# A minibinder against a Chloroflexota HEPN domain-containing protein

The starting design was a 65-residue minibinder, modeled with a long loop lying across the helices of a HEPN domain-containing protein from Chloroflexota. All structures and binding changes described here were computed, not measured.

Target sequence: MTDPETQTEKHTRLARQLLDDAKHEIAAGDLVQGSEKLWGATSQALMAYCASRGIPHSKYANRRHAAFQLAEQMGNPFIRATFGVAESCHSNFYNDWMEQEHLDGYLPDIEALVNIVLDARAEQ

Starting binder: SPEEQVEALARIYGPDPVEALEGMFDPDMPFGPNGPPTPEQREAALARHPEYRALLEELDRRRAA

In silico complex, binder last:
Amino acid sequence: MTDPETQTEKHTRLARQLLDDAKHEIAAGDLVQGSEKLWGATSQALMAYCASRGIPHSKYANRRHAAFQLAEQMGNPFIRATFGVAESCHSNFYNDWMEQEHLDGYLPDIEALVNIVLDARAEQ
Amino acid sequence: SPEEQVEALARIYGPDPVEALEGMFDPDMPFGPNGPPTPEQREAALARHPEYRALLEELDRRRAA
Repeated sequence: MTDPETQTEKHTRLARQLLDDAKHEIAAGDLVQGSEKLWGATSQALMAYCASRGIPHSKYANRRHAAFQLAEQMGNPFIRATFGVAESCHSNFYNDWMEQEHLDGYLPDIEALVNIVLDARAEQ
Repeated sequence: SPEEQVEALARIYGPDPVEALEGMFDPDMPFGPNGPPTPEQREAALARHPEYRALLEELDRRRAA
């Protein structure tokens, strides 16, 4: 290994790692870790997307704007709605309100969102 | 201790927990209809999840720099 990982490569790897970990944690009933990693996977995927286009990604507002712009550009309101679900997953770290049924339902939607965002990061 | 907290998060997030937590705890992020957590809500959450304390302080330091 002689070359450093790019920002795009780093955030892509982290998004996929967090999503995979979230799947195992939700299945095991570790709901706070699982929900936080669903948010983390979404956030890292959006950072990969932003990095691939050379646009700012260090703030929450940057990532929210990117998600909303993608939803608009693709004509896909699922992106905006599911980004809202990912945001709600972060609130579970503070309020511990989500049950297994919530996360079992959110997981496939957030996985689809992460895949959409990562596919978009690979396109020019 | 801070070292123990970092090791606990490394078991949870892998060998690069600071980078894994990047973008997960932004200060401008609302966490639902009530906006960002209050200091009381943050402290209560950290009491339940003490392994996050050292790394969230590190992220705050990096953001301030």

In that loop, the binder's M24, F25 and M29 packed around the target's E36, W39 and H90, while binder D26 formed a salt bridge with target R63. On one side, binder E19 in helix 1 paired with target K10. On the other, the binder's F31, A45, H49 and Y52 covered the surface around the target's F93 and Y94.

Each round altered the incumbent, the best design up to that point. Swaps were carried forward only if the variant took its place.

## Round 1: Y13E and F31V

With Y to E at position 13 and F to V at position 31, the binder was predicted to rank above the starting design, and it became the incumbent.

Both positions lay in loops. Binder Y13 had packed against the target's L18 and K37, whereas E13 made a backbone hydrogen bond with target Q17. Binder V31 kept the contact with target Y94 but gave up S91, and binder M24 gained target L18. A compact hydrophobic side chain may fit beside Y94 more easily than a ring, though either swap could have supplied the gain.

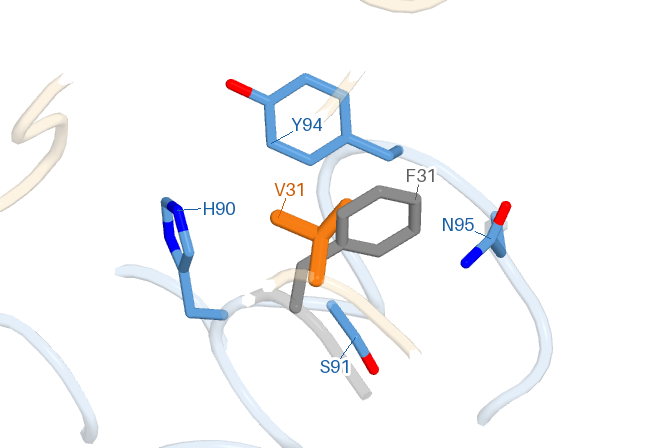
F31V beside the target's H90, S91, Y94 and N95, with the old side chain gray, the new one orange and target residues blue. Here and below, any dashes link polar atoms that lie close in one sampled model; the discussion ignores those that don't recur across predictions.

## Round 2: G23E and L46A

For G to E at position 23 and L to A at position 46, predicted binding was much lower.

The backbone of binder G23, in the loop, had hydrogen-bonded to the target's W39, S43 and R63. E23 kept only the R63 bond, adding a hydrogen bond to target Q44 and packing on M47. Binder L46 in helix 2 had only grazed target F93, and A46 had no lasting contact. Glycine probably let the backbone approach more closely than glutamate could.

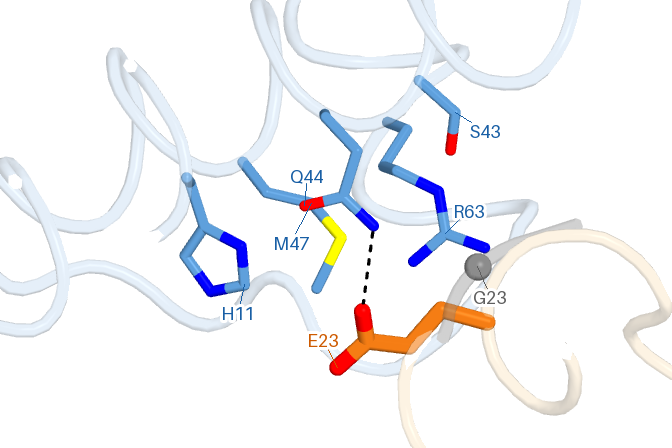
G23E with the target's H11, S43, Q44, M47 and R63.

## Round 3: E13D and P30V

With E to D at position 13 and P to V at position 30, the variant's predicted affinity sank below the incumbent's.

Binder D13 lost the backbone bond with target Q17, and V30 lost the packing that proline had made on target Y60. Proline also restricts the backbone, so replacing it may have loosened the loop.

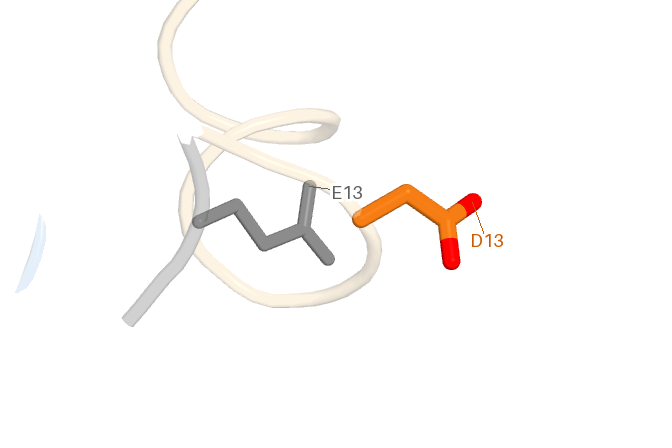
E13D, with the old binder laid onto the new pose and no target residue near enough to draw.

## Round 4: V31F and Q41E

After V to F at position 31 and Q to E at position 41, the variant's modeled engagement with the target faded sharply.

Binder V31 had rested on target Y94, but the restored phenylalanine merely brushed target H90. Binder position 41, in helix 2, hardly reached Y94 with either side chain. A poorly accommodated ring at 31 was a plausible cause, although the added charge could also have mattered.

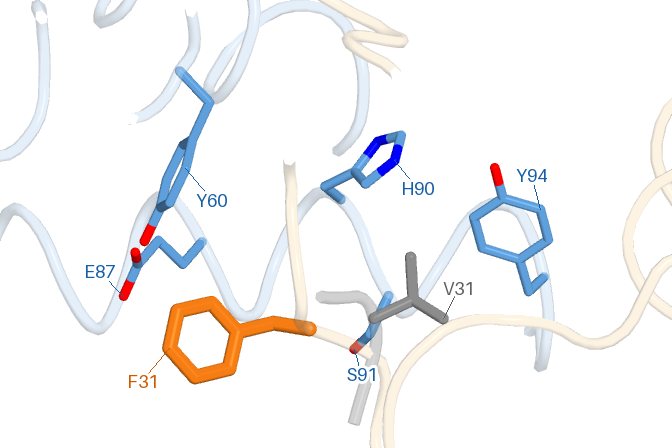
V31F with the target's Y60, E87, H90, S91 and Y94.

## Round 5: M24L and V31F

The modeling suggested that M to L at position 24 and V to F at position 31 greatly loosened binding relative to the incumbent.

No reliable placement emerged for the variant. Binder M24 had packed on the target's L18, E36 and G40, with backbone bonds to W39 and H90. Leucine's branching may have fitted badly there, but the ring at 31, in place of the valine on target Y94, was also suspect.

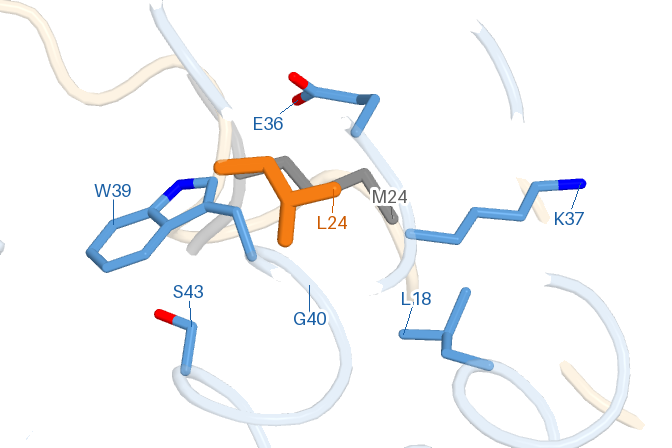
M24L with the target's L18, E36, K37, W39, G40 and S43.

## Round 6: F25H and D26V

According to the model, F to H at position 25 and D to V at position 26 severely weakened the interface.

The variant could not be docked with confidence. Binder F25 had packed against the target's E36, H90 and F93, while D26 had bonded to the backbone of target Y60 and paired with R63. Histidine is more polar than phenylalanine and valine cannot form a salt bridge, so both loop anchors were probably compromised.

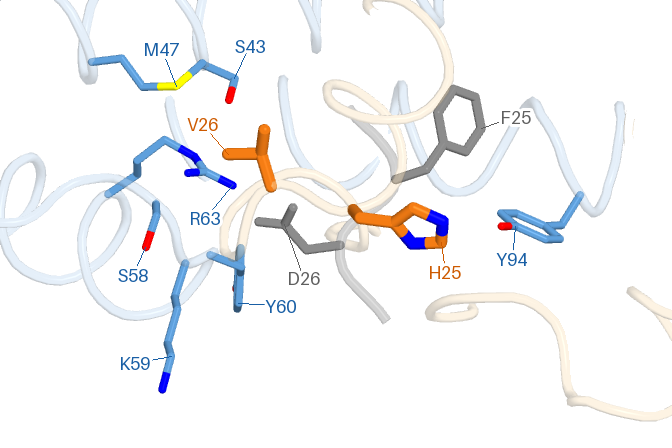
F25H and D26V laid onto the earlier design's pose, near the target's K59, Y60, R63 and Y94.

## Round 7: E13D and R48M

With E to D at position 13 and R to M at position 48, the binder was predicted to rank alongside the incumbent, which stayed in place.

This time binder D13 kept the backbone bond with target Q17. Binder R48 in helix 2 had hydrogen-bonded to the backbone of target Y94, and M48 made no stable contact, so that bond seemed dispensable. The apparent tolerance of D13 also pointed toward P30V as the liability in round 3.

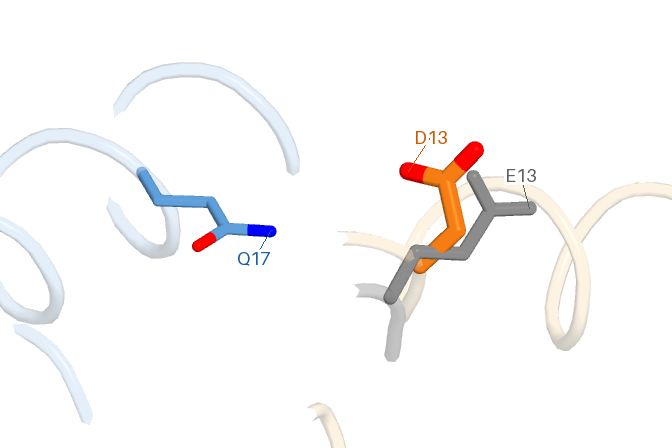
E13D beside the target's Q17.

## Round 8: M24H and V31K

For M to H at position 24 and V to K at position 31, computed binding was far lower.

Binder H24 preserved most of methionine's contacts, losing target L18 but adding a hydrogen bond to E36. Binder K31 lost target Y94 and found no other partner. A flexible, charged side chain was probably a poor substitute for valine against that ring.

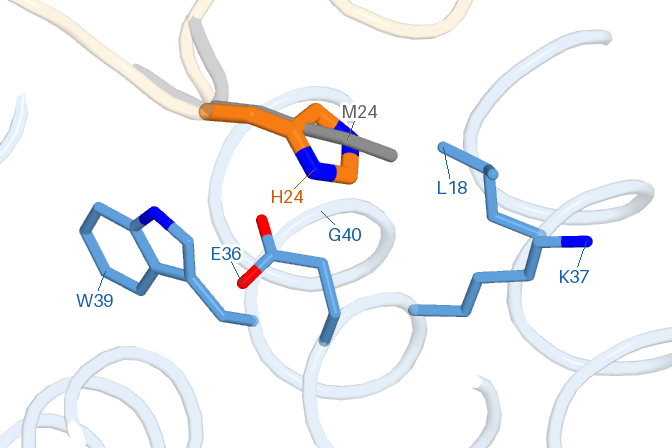
M24H with the target's L18, E36, K37, W39 and G40.

## Round 9: M29D and Y52F

With M to D at position 29 and Y to F at position 52, the variant's predicted affinity fell far below the incumbent's.

Binder M29, in the loop, had packed among the target's W39, Y60, E87 and H90. D29 kept only W39 and gained a salt bridge with target R63, while the pose shifted and binder D26 lost Y60. In helix 3, binder F52 still packed on the target's Q33 and F93 but lacked the hydroxyl that had bonded to Q33. The new charge pair apparently could not offset these losses.

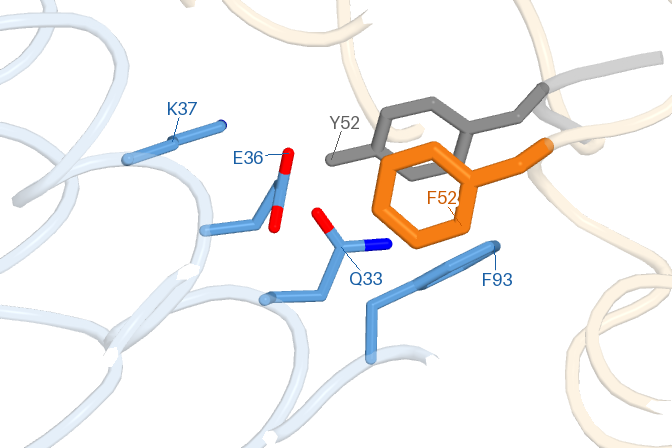
Y52F with the target's Q33, E36, K37 and F93.

## Round 10: M24D and H49F

After M to D at position 24 and H to F at position 49, the variant's modeled engagement with the target intensified, and it became the incumbent.

Binder F49, in the loop after helix 2, packed on the target's V32 and F93 as histidine had, and its greasier ring plausibly suited them better. Binder D24 kept only target E36, placing like charges close together, so its own contacts did not explain the gain. Helix 1 also adjusted: binder E19 gained target L14, and A20 replaced E22 in bonding to target Q44. Neither swap was tested alone.

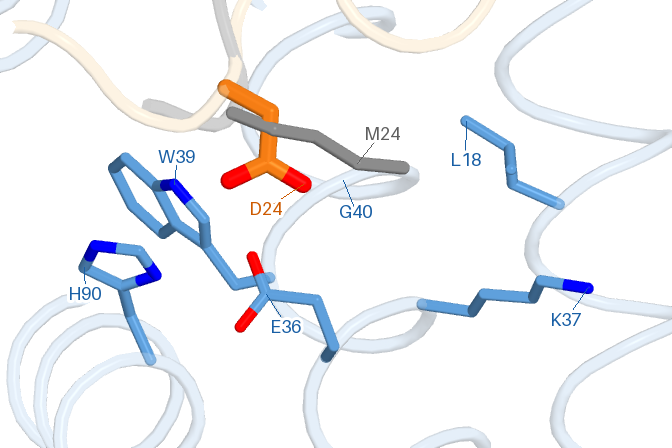
M24D with the target's L18, E36, K37, W39, G40 and H90.

## Round 11: G23L and Y52I

The modeling suggested that G to L at position 23 and Y to I at position 52 loosened binding drastically.

The model settled on no trustworthy arrangement. Leucine may have crowded the spot where the backbone of binder G23 had bonded to target S43, while isoleucine removed the ring that binder Y52 had set against target F93.

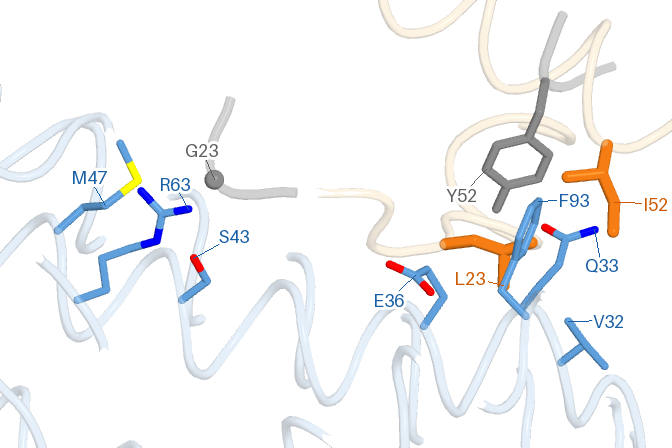
G23L and Y52I laid onto the earlier design's pose, near the target's Q33, S43, M47 and F93.

## Round 12: E19Y and M29R

The model indicated that E to Y at position 19 and M to R at position 29 left the interface much weaker.

The variant's position on the target was uncertain. Binder E19 had packed on the target's K10 and L14 and formed a salt bridge with K10, which tyrosine could not do. Arginine at 29 probably suited methionine's largely aromatic surroundings poorly, especially with target R63 nearby.

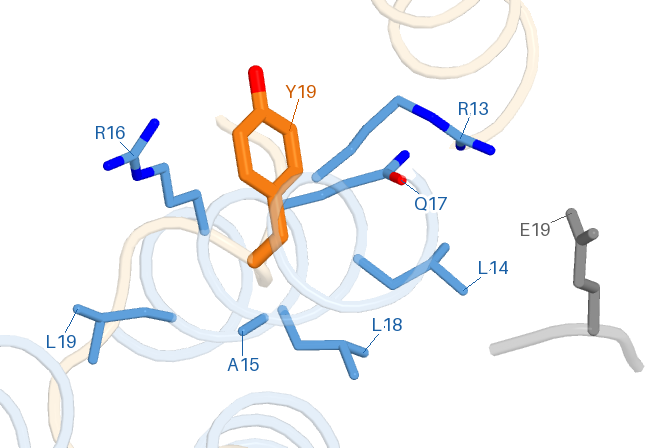
E19Y laid onto the earlier design's pose, near the target's R13, L14, Q17 and L18.

## Round 13: F25Q and D26T

With F to Q at position 25 and D to T at position 26, the binder was predicted to rank far below the incumbent.

No dependable complex was obtained. Glutamine offered no ring for the target's H90 and F93, and threonine no charge for target R63. As in round 6, the two loop residues changed together, leaving their separate importance unknown.

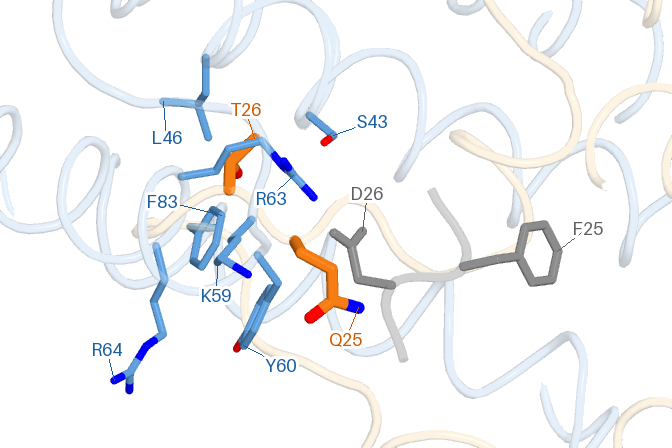
D26T and F25Q laid onto the earlier design's pose, near the target's S43, K59, Y60 and R63.

## Round 14: G23D and A45M

For G to D at position 23 and A to M at position 45, expected binding was much lower.

This variant also lacked a credible pose. Aspartate added a side chain where binder G23 had approached target S43. Binder A45 in helix 2 had nestled against the target's F93 and Y94, and methionine may have been too long for that space.

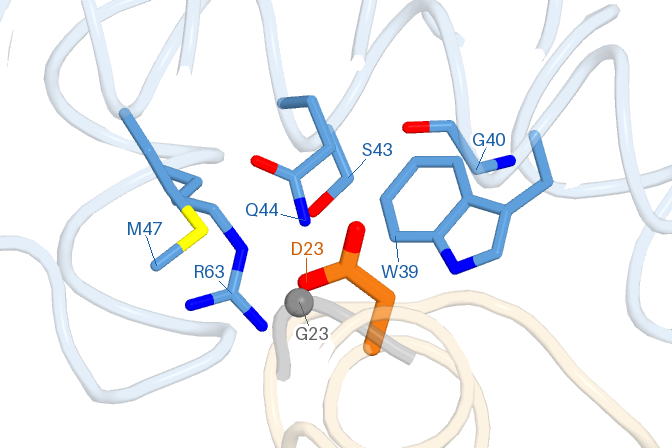
G23D laid onto the earlier design's pose, near the target's W39, G40, S43, Q44 and R63.

## Round 15: D24L and V31A

With D to L at position 24 and V to A at position 31, the variant's predicted affinity dropped well below the incumbent's.

Binder L24 removed the like-charge pairing with target E36, packed on the target's W39 and G40, and made a backbone bond with W39. Binder A31 kept valine's packing on target Y94 and its backbone bond with N95. These contacts did not account for the drop, though alanine offers less hydrophobic surface.

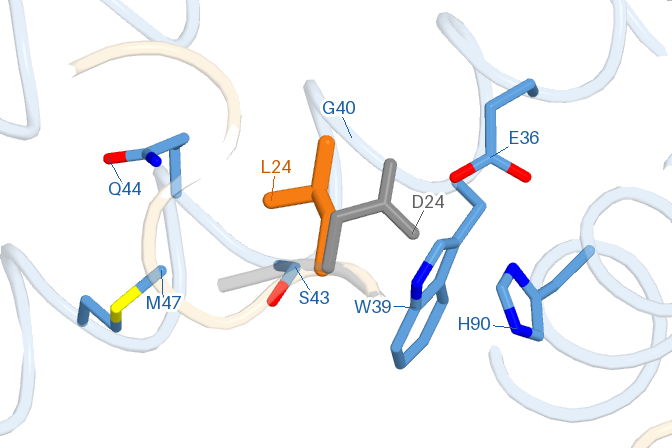
D24L with the target's E36, W39, G40, S43, Q44, M47 and H90.

## Round 16: V31Y and Y52Q

After V to Y at position 31 and Y to Q at position 52, the variant's computed engagement with the target faded steeply.

The binder could not be placed with any certainty. Tyrosine at 31 may have been too bulky beside target Y94, as phenylalanine had seemed to be. Glutamine at 52 removed the aromatic partner of target F93.

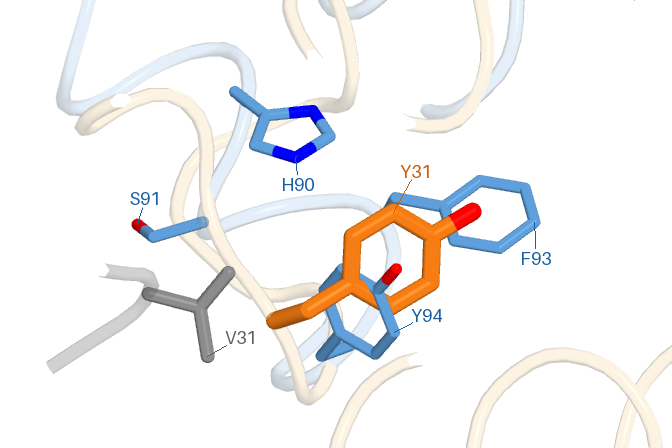
V31Y laid onto the earlier design's pose, near the target's H90, S91, F93 and Y94.

## Round 17: E13F and Y52F

The modeled complex suggested that E to F at position 13 and Y to F at position 52 greatly loosened binding.

Binder E13 had no persistent contact in this incumbent, whereas F13 packed on the target's L18 and K37 and made a backbone bond with Q17. Binder F52 still lay against target F93. The added contacts left the loss unexplained.

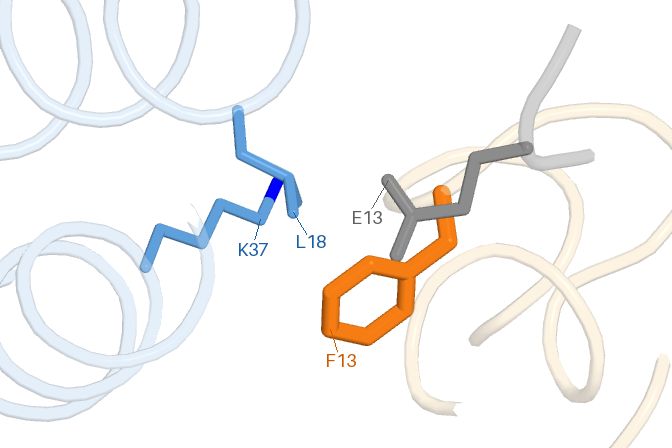
E13F with the target's L18 and K37, the old binder laid onto the new pose.

## Round 18: E13D and E22R

By the model's account, E to D at position 13 and E to R at position 22 substantially weakened the interface.

Binder E22 in helix 1 had formed a salt bridge with target K10, whereas R22 only skimmed the target's Q44 and M47. Binder D13, unlike E13, came close to the similarly charged target D21. Since D13 had seemed tolerable in round 7, the charge reversal was the likelier cause.

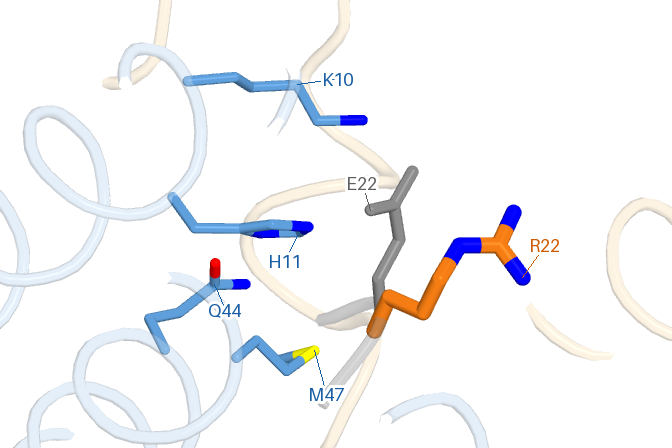
E22R with the target's K10, H11, Q44 and M47.

## Round 19: E22R and F49N

With E to R at position 22 and F to N at position 49, the binder was predicted to rank far beneath the incumbent.

Binder R22 packed on target M47 instead of pairing with K10, and binder E19 lost its packing on the target's K10 and L14. Binder N49 kept target F93 but lost V32. Losing either the charge pair or the hydrophobic cover could have been costly.

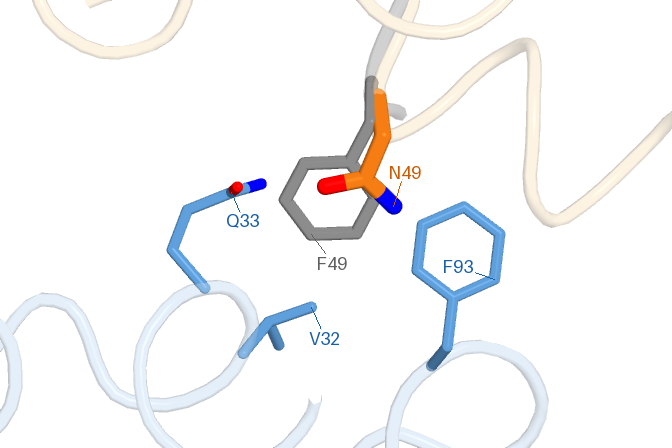
F49N with the target's V32, Q33 and F93.

## The final design

The best design was the round 10 incumbent, carrying Y13E, M24D, F31V and H49F. Its interface was modeled with confidence, and it was predicted to bind far better than the start.

Final binder: SPEEQVEALARIEGPDPVEALEGDFDPDMPVGPNGPPTPEQREAALARFPEYRALLEELDRRRAA

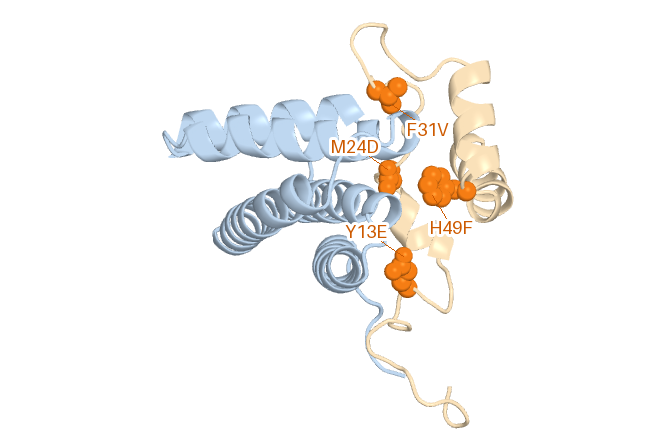
The final complex, with the target pale blue, the binder pale orange and the side chains that differ from the start as orange spheres.

## What this target wants from a binder

Because swaps came in pairs, each preference was an inference. In the binder's central loop, the predictions favored glycine at 23 near target S43, phenylalanine at 25 against the target's H90 and F93, and aspartate at 26 opposite target R63. They also favored methionine at 29 among the target's W39, Y60 and H90, and proline at 30 on Y60.

Around the target's V32, F93 and Y94, they favored binder side chains of matched size: valine at 31, alanine at 45, phenylalanine at 49 and tyrosine at 52. Near target K10, they favored glutamates at binder positions 19 and 22. Acidic residues at binder positions 13 and 24 accompanied the predicted gains, without a clear explanation in their contacts.

The predictions argued against any side chain at binder position 23, charge at 29, rings or lysine at 31, arginine at 22, and polar replacements for the rings at 25, 49 and 52. Extra contacts alone did not reliably improve predicted binding.